The target is tubulin-specific chaperone A from Trichonephila clavata, possibly a single domain of it: MSKEILVVLNRKRGSVKTQLTRIKDFINNPDEKDKIKLELKMDTLKSLRIKLSDIRNEYYEVVTKESDLEPLELEILDLEDDCEDIQSSSMEKFAELSQLL

The starting binder is a nanobody, numbered sequentially along its chain: QVQLVESGGGVVQPGRSLRLSCAASGSTSSINRMGWYRQAPGKQRELVASIRIEGGRTNYADSVKGRFTISRDNSKNTMYLQMNSLKPEDTAVYYCYARTGSFLDLPPGEVEDYWGQGTQVTVSS

Modelled complex:
Amino acid sequence: MSKEILVVLNRKRGSVKTQLTRIKDFINNPDEKDKIKLELKMDTLKSLRIKLSDIRNEYYEVVTKESDLEPLELEILDLEDDCEDIQSSSMEKFAELSQLL
Amino acid sequence: QVQLVESGGGVVQPGRSLRLSCAASGSTSSINRMGWYRQAPGKQRELVASIRIEGGRTNYADSVKGRFTISRDNSKNTMYLQMNSLKPEDTAVYYCYARTGSFLDLPPGEVEDYWGQGTQVTVSS
């Protein structure tokens, strides 16, 4: 029962990680200048942050062994920090694209 | 291939301060996060504070916010935990940790966790 929940949670975390990587690559691509696409990526980032928060809470409810929880906590912290960095970079890129005439 | 050595633990009265140090050696260039866990007798080990090496972003447990400050001296590969306004509830073994790699790096799974041996902090009158 709890093993099946962990498999699902691990897949959800992997999906968040993949989508964050794609957003990061989009923002860091200097040839990418489409403001509408950027706004869509920023909306996706908001959704991913909510998903990550939900995943974190569910890990705390399901994982009972301390040695199993610590690596997951550290992975979630890294992803949360990546979200903050991507958010800051997206806002900078949005400002830059808004100044192009 | 990362080694962590804690120091600065001890016995102090409530309301006093301690500063913990964690010196990192070995392949330290791959470290992306450092921090502190603690374990009180009969309790689960809990995350106290962490610092992301790139950008310096910090995270704290709610129970220590406003009292503890994590910092790092990059030139010395040393991390510090300044613990102010200590309470008996802070009594625990404090473990330094370091995490290598990044979760956004490809391929996944190159992350390694390293732990110190722990240092005792006792807060009692």

All structures and binding outcomes here are computed predictions, not experimental measurements.

## Design 1: position 104

We swap the binder's leucine 104 to tryptophan, in CDR3, where it rests against the target's Lys17 and Asp82. In a word, the prediction is worse. The variant cannot be placed reliably, so poor room for the large ring is only a guess.

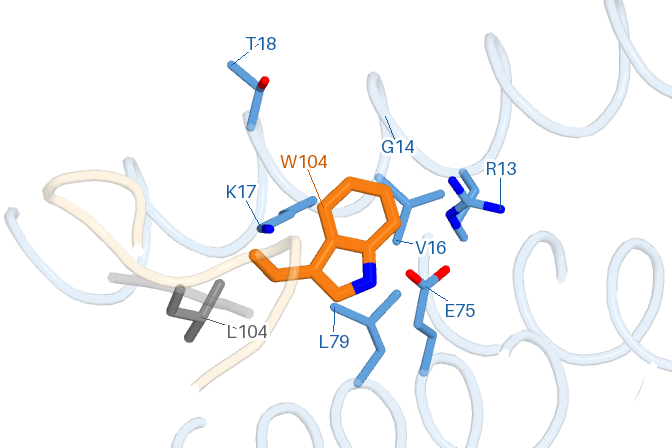
Leucine 104 to tryptophan, overlaid on the earlier pose near target Lys17 and Glu75, with the old side chain gray, the new orange and target residues blue. Dashes in these pictures mark polar contacts in a single prediction; some don't hold up in repeat predictions, and the text doesn't count them.

## Design 2: positions 33 and 104

Arginine 33 goes to serine and leucine 104 to lysine. Arg33, in CDR1, holds the target's Leu77 and forms salt bridges with Asp78 and Asp81. These swaps are predicted to leave a weaker binder. No dependable pose emerges; serine cannot keep those bridges, though either swap could be responsible.

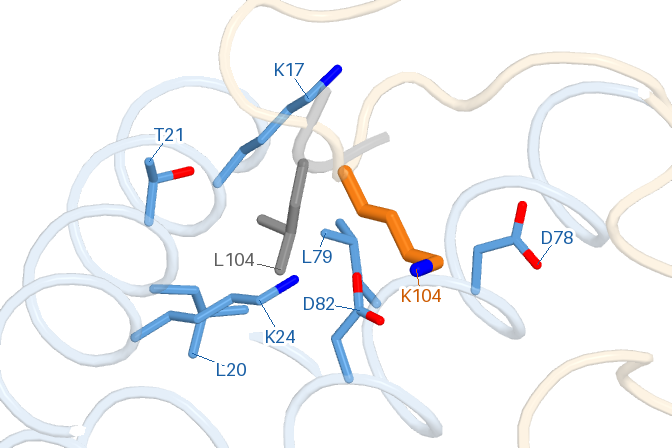
Leucine 104 to lysine, overlaid on the earlier pose near target Lys17, Lys24 and Asp82.

## Design 3: position 59

We change asparagine 59 to histidine, in CDR2, where it touches only the target's Leu77. Predicted binding after the swap is stronger, and this becomes the working design. Histidine keeps that contact and hydrogen-bonds to the target's Asp81, probably because its ring offers both packing surface and a well-placed donor.

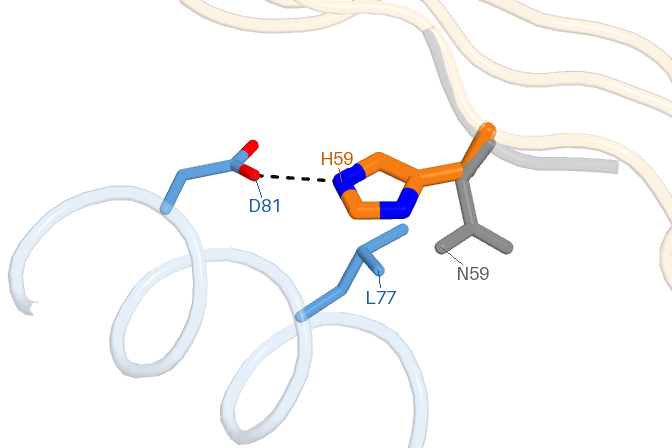
Asparagine 59 to histidine, with target Leu77 and Asp81.

## Design 4: positions 99 and 104

Arginine 99 goes to serine and leucine 104 to tyrosine. In CDR3, Arg99 meets the target's Leu74 and pairs with Asp78, while Leu104 touches its Lys17, Leu20 and Asp82. Carrying both swaps, the modelled complex appears far less stable. Its pose is uncertain, and I cannot separate the loss of a charge from the addition of a ring.

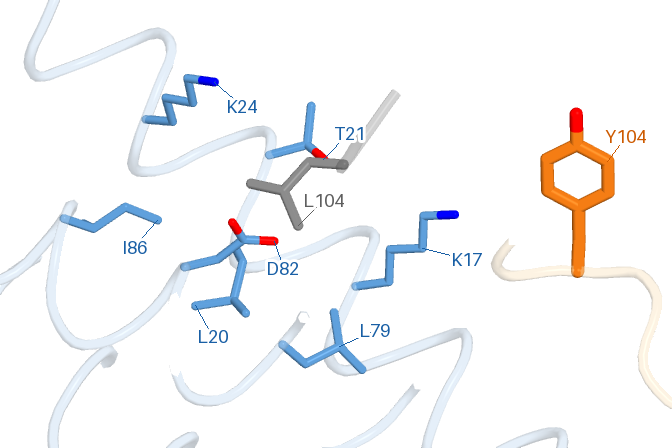
Leucine 104 to tyrosine, overlaid on the earlier pose near target Lys17, Leu20 and Asp82.

## Design 5: position 57

We swap arginine 57 to histidine, in CDR2, where it lies against the target's Glu84 and bridges to Asp81 and Asp85. For this variant, predicted binding strength grows, and we keep it. Histidine touches all three acids and hydrogen-bonds to Asp85, while the binder's Arg52 trades target Asp81 for Asp78. A compact ring apparently suits this spot better than a long, flexible cation.

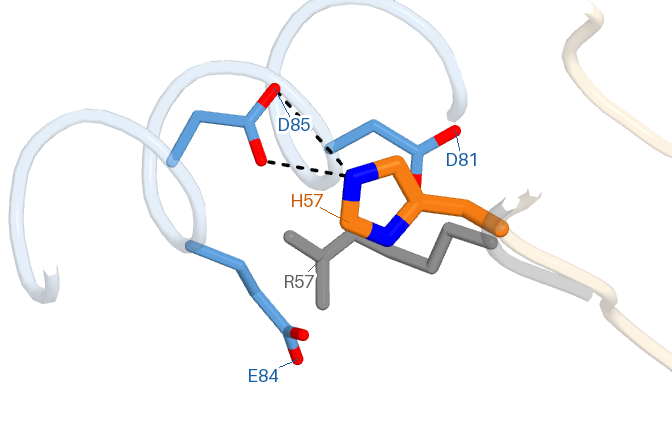
Arginine 57 to histidine, with target Asp81, Glu84 and Asp85.

## Design 6: positions 52 and 104

Arginine 52 and leucine 104 both go to histidine. Arg52, in CDR2, bridges to the target's Asp78 and Asp82; Leu104 now touches its Leu20, Lys24 and Asp82. With these swaps, we predict much looser binding. There is no trustworthy pose, but a shorter, mostly neutral histidine plausibly cannot replace Arg52's bridges, and position 104 may contribute too.

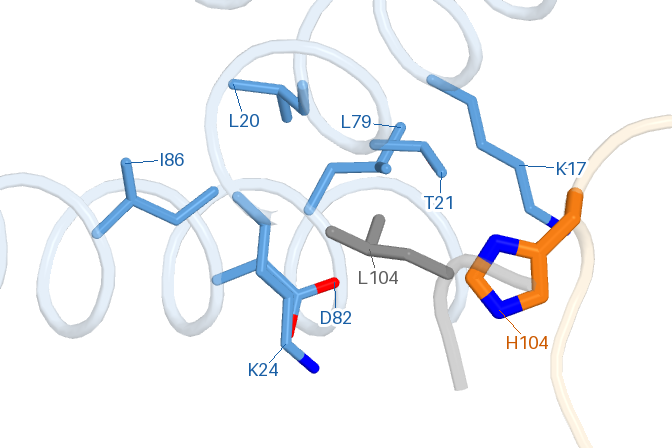
Leucine 104 to histidine, overlaid on the earlier pose near target Leu20, Lys24 and Asp82.

## Design 7: positions 55, 57 and 59

We change glycine 55 to arginine, histidine 57 to arginine and histidine 59 to asparagine. Gly55 has no lasting contact; the histidines hydrogen-bond to the target's Asp85 and Asp81. Summed up, the prediction is far worse. Arg55 only grazes Asp85, Arg57 bridges to it, and Asn59 loses Asp81. Undoing two earlier gains probably accounts for much of the drop.

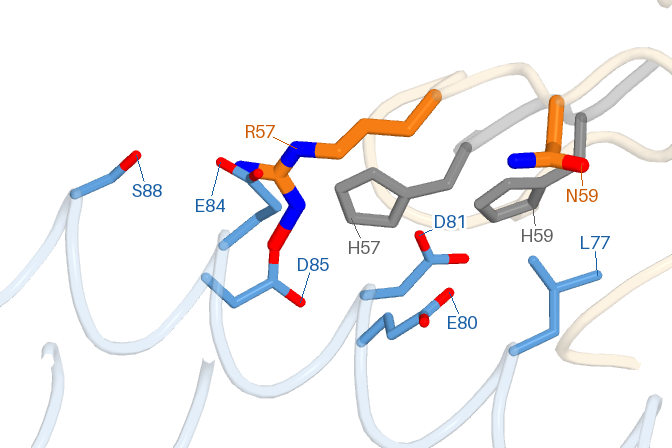
Histidine 57 to arginine and histidine 59 to asparagine, with target Leu77, Asp81 and Asp85.

## Design 8: position 104

Leucine 104, beside the target's Leu20, Lys24 and Asp82, goes to phenylalanine. Swapping it in should give a weaker binder, by prediction. The ring finds no steady partner, and the binder's Leu106 loses a backbone hydrogen bond to target Lys17, suggesting that the loop is displaced.

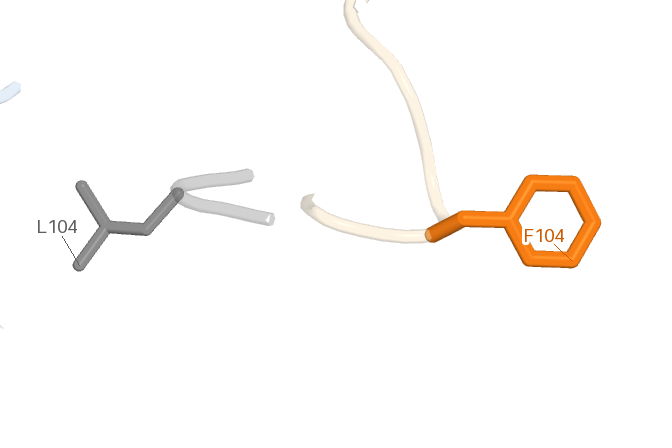
Leucine 104 to phenylalanine, with the old binder overlaid on the new pose and no target residue near enough to draw.

## Design 9: positions 33, 52 and 57

We swap arginine 33 to tyrosine, arginine 52 to histidine and histidine 57 to tyrosine. Together these residues engage the target's Asp78, Asp81, Asp82, Glu84 and Asp85. Computed binding afterwards is far weaker. No pose is convincing, likely because two positive charges leave this acidic patch at once.

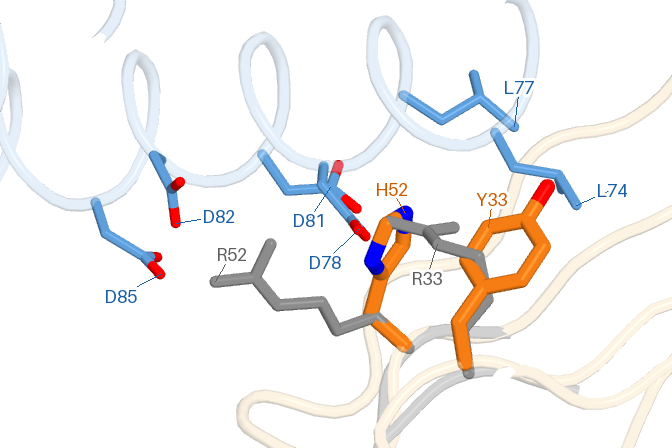
Arginine 33 to tyrosine and arginine 52 to histidine, overlaid on the earlier pose near target Asp78, Asp81 and Asp82.

## Design 10: positions 57, 102 and 113

Histidine 57 goes to proline, serine 102 to asparagine and aspartate 113 to proline. His57 bonds to the target's Asp85; in CDR3, Ser102 has no steady partner and Asp113 brushes target Pro71 and Leu74. With these swaps, the predicted complex looks far less stable. Its geometry is unresolved, but proline cannot donate His57's hydrogen bond, and either proline could strain its loop.

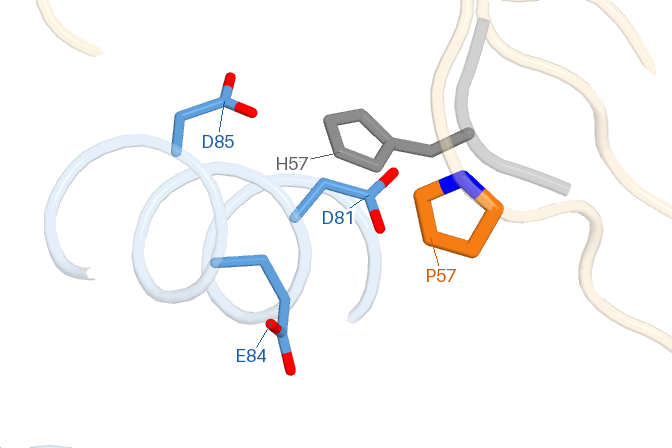
Histidine 57 to proline, with target Asp81, Glu84 and Asp85.

## Design 11: positions 50, 102 and 104

We change serine 50 to asparagine, serine 102 to glycine and leucine 104 to proline. Ser50, in CDR2, skims the target's Leu77, Ser102 is free, and Leu104 meets target Leu20, Lys24 and Asp82. Predicted binding strength shrinks sharply. Asn50 and Gly102 add little, Pro104 reaches only target Lys17, and the binder's Arg33 and Tyr37 lose hydrogen bonds to target Leu77 and Glu73. The disturbance seems to spread beyond the swapped sites.

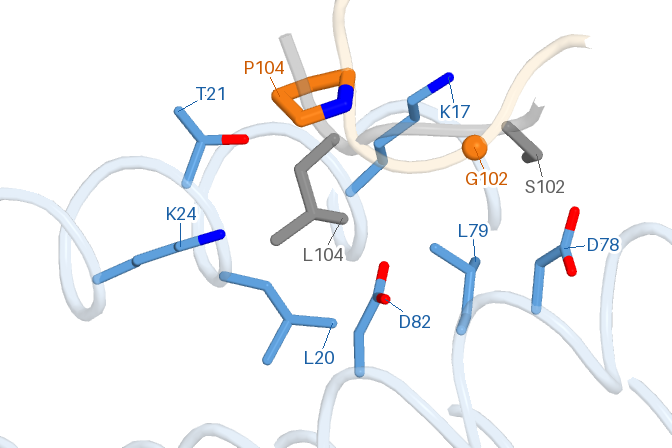
Leucine 104 to proline and serine 102 to glycine, with target Lys17, Leu20 and Asp82.

## Design 12: positions 102, 104 and 113

Serine 102 goes to arginine, leucine 104 to aspartate and aspartate 113 to tyrosine. Of these, only Leu104 has firm contacts, with the target's Leu20, Lys24 and Asp82. If we introduce all three, we expect steady binding, and the working design stays. Arg102 finds no partner and Asp104 just brushes target Lys17, but Tyr113 settles on Pro71 and Leu74. That new packing may offset the loss at 104.

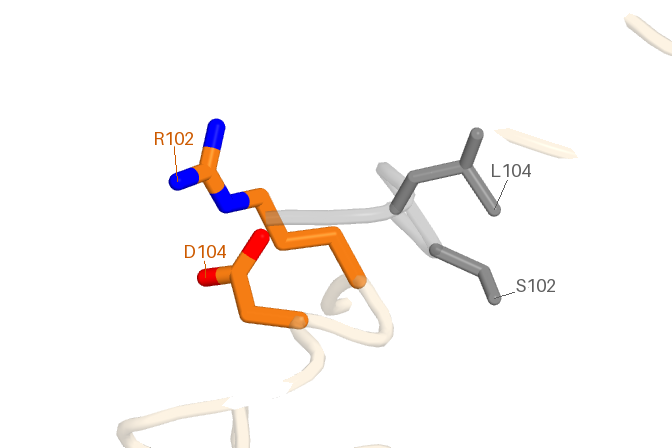
Leucine 104 to aspartate and serine 102 to arginine, with the old binder overlaid on the new pose and no target residue near enough to draw.

## Design 13: position 57

We swap histidine 57 to asparagine, where the ring spans the target's Asp81, Glu84 and Asp85. The one-word prediction is worse. Asparagine touches only Asp81, and the binder's Arg52 loses its bridge to target Asp78. Polarity alone seems insufficient without the reach to Asp85.

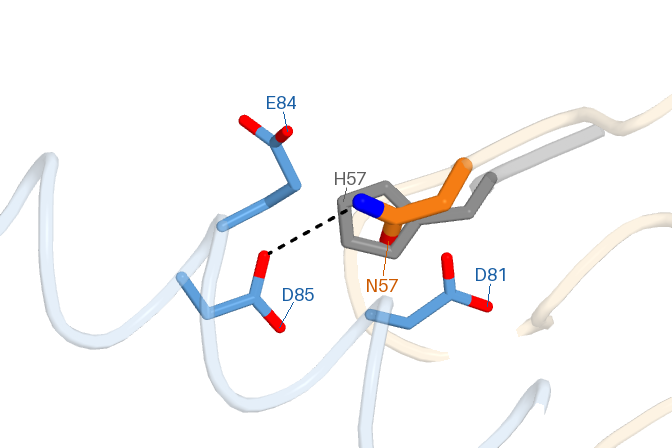
Histidine 57 to asparagine, with target Asp81, Glu84 and Asp85.

## Design 14: position 102

Serine 102, which has no lasting target contact, goes to glycine. The swap leaves a binder predicted to be about equally good, and is not kept. Glycine only skims the target's Asp78 and Asp82, so the hydroxyl probably contributes little here.

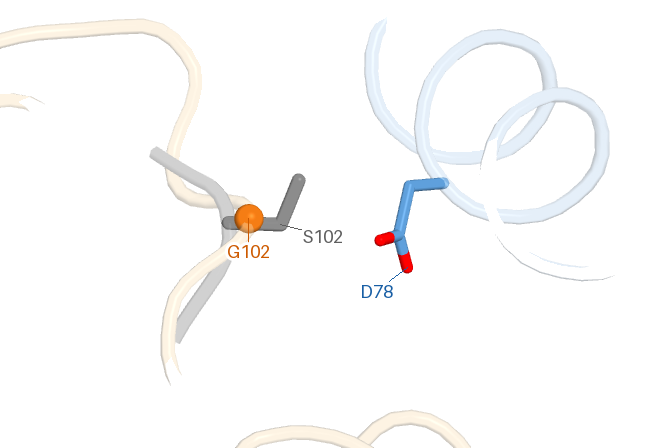
Serine 102 to glycine, with target Asp78.

## Design 15: positions 111 and 113

In CDR3, we change valine 111 to tyrosine and aspartate 113 to leucine. Val111 has no steady partner, and Asp113 brushes the target's Pro71 and Leu74. Modelled binding afterwards is stronger, and both swaps carry forward. Tyr111 lies against Pro71 and Leu113 against Leu74, which the binder's Arg33 now also reaches. Covering this nonpolar patch and removing a negative charge near an acidic helix could both help.

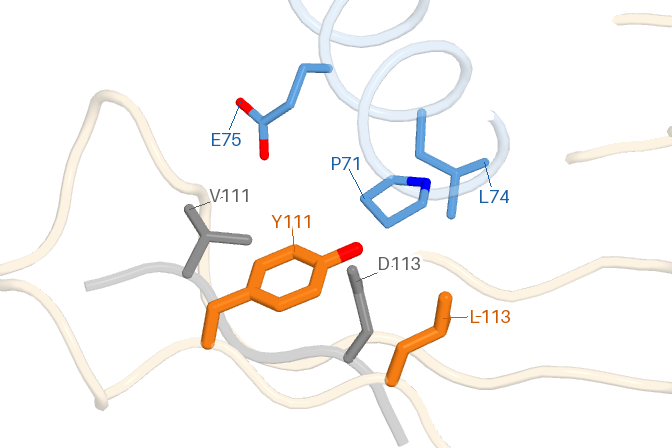
Aspartate 113 to leucine and valine 111 to tyrosine, with target Pro71, Leu74 and Glu75.

## Design 16: positions 102, 106 and 112

Serine 102 goes to alanine, leucine 106 to glycine and glutamate 112 to glutamine, all in CDR3. Only Ser102 has a steady contact, a recently formed hydrogen bond to the target's Glu75. Carrying these swaps, the computed complex appears more stable, and becomes the working design. The new residues hardly touch the target, so their own contacts do not explain it. The binder's Leu104 gains target Asn10 and Leu72, which suggests the loop settles differently.

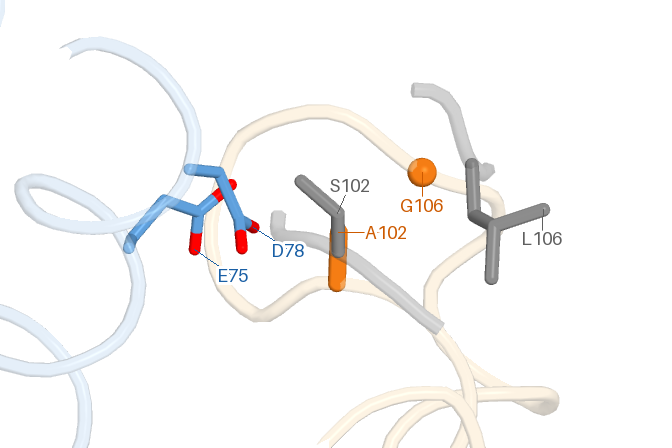
Serine 102 to alanine and leucine 106 to glycine, with target Glu75 and Asp78.

## Design 17: position 105

We swap aspartate 105 to tyrosine. This CDR3 residue bridges to the target's Arg13, touches Lys17 and bonds through its backbone to Glu75, despite their like charges. For this variant, predicted binding strength falls. Tyrosine keeps only Lys17, and the binder's Leu104 loses target Leu72. The salt bridge probably anchors the loop and outweighs the repulsion.

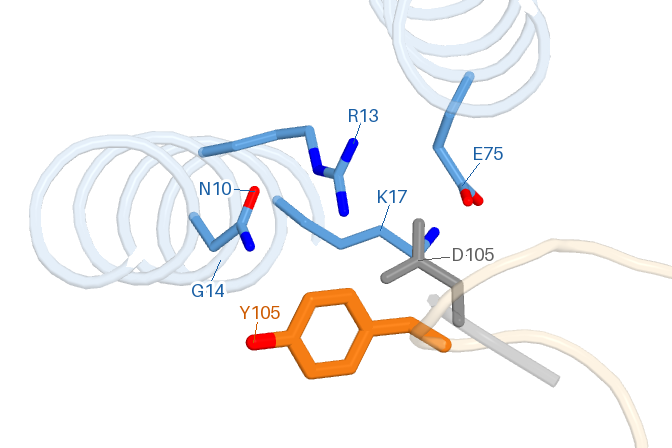
Aspartate 105 to tyrosine, with target Arg13, Lys17 and Glu75.

## Design 18: position 33

Arginine 33 goes to tyrosine, where it lies against the target's Leu74 and Leu77 and bridges to Asp78 and Asp81. With this swap, the model gives much looser binding. Tyrosine hydrogen-bonds to Asp81 and the Leu77 backbone, but the pose shifts and the binder's Arg52 trades target Asp81 for Asp78. Neutral hydrogen bonds apparently cannot replace the charge.

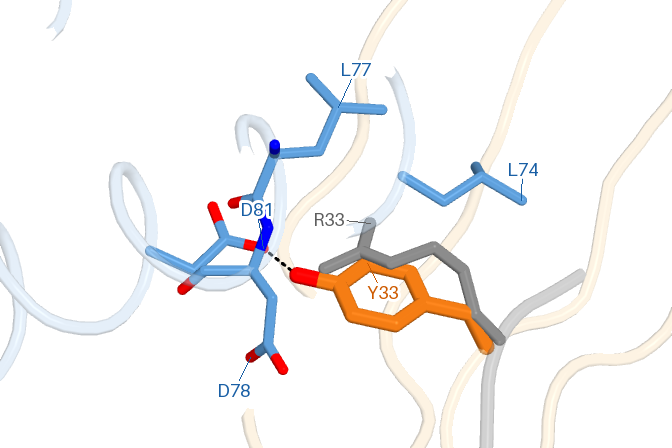
Arginine 33 to tyrosine, with target Leu74, Leu77, Asp78 and Asp81.

## The resulting binder

Design 16 is the best overall, predicted to bind far better than the start, with a confidently modelled interface. It carries His57, His59, Ala102, Gly106, Tyr111, Gln112 and Leu113.

Its sequence is: QVQLVESGGGVVQPGRSLRLSCAASGSTSSINRMGWYRQAPGKQRELVASIRIEGGHTHYADSVKGRFTISRDNSKNTMYLQMNSLKPEDTAVYYCYARTGAFLDGPPGEYQLYWGQGTQVTVSS

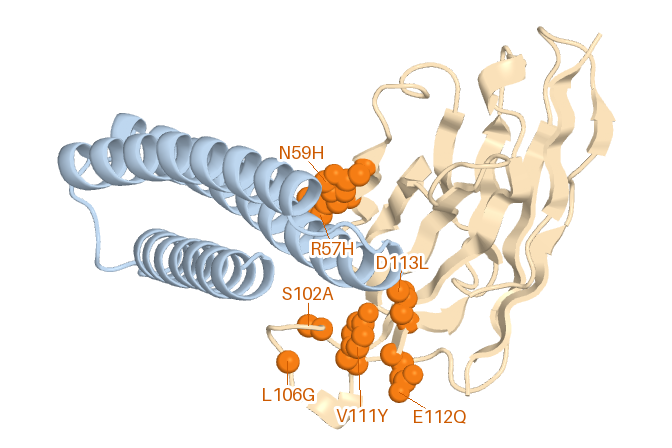
The final complex, target pale blue and binder pale orange, with side chains changed from the start as orange spheres.

## What this target wants

The predictions favor a binder that matches the target's acidic helix from Glu70 to Asp85. Arginines at binder positions 33, 52 and 99 pair with target Asp78, Asp81 and Asp82, with the clearest evidence for Arg33. At 57 and 59, histidines that hydrogen-bond to the acids are preferred. The framework contributes too, with Arg45 and Tyr37 holding target Glu70 and Glu73.

The target's Pro71 and Leu74 appear to want nonpolar cover, supplied jointly by binder Tyr111 and Leu113. At the CDR3 tip, Leu104 reaches target Leu72, and Asp105 pairs with target Arg13, a spot where negative charge seems useful.

The predictions argue against removing the central arginines, putting large aromatic rings at 104 or tyrosine at 105, and, less certainly, placing prolines in the contacting loops.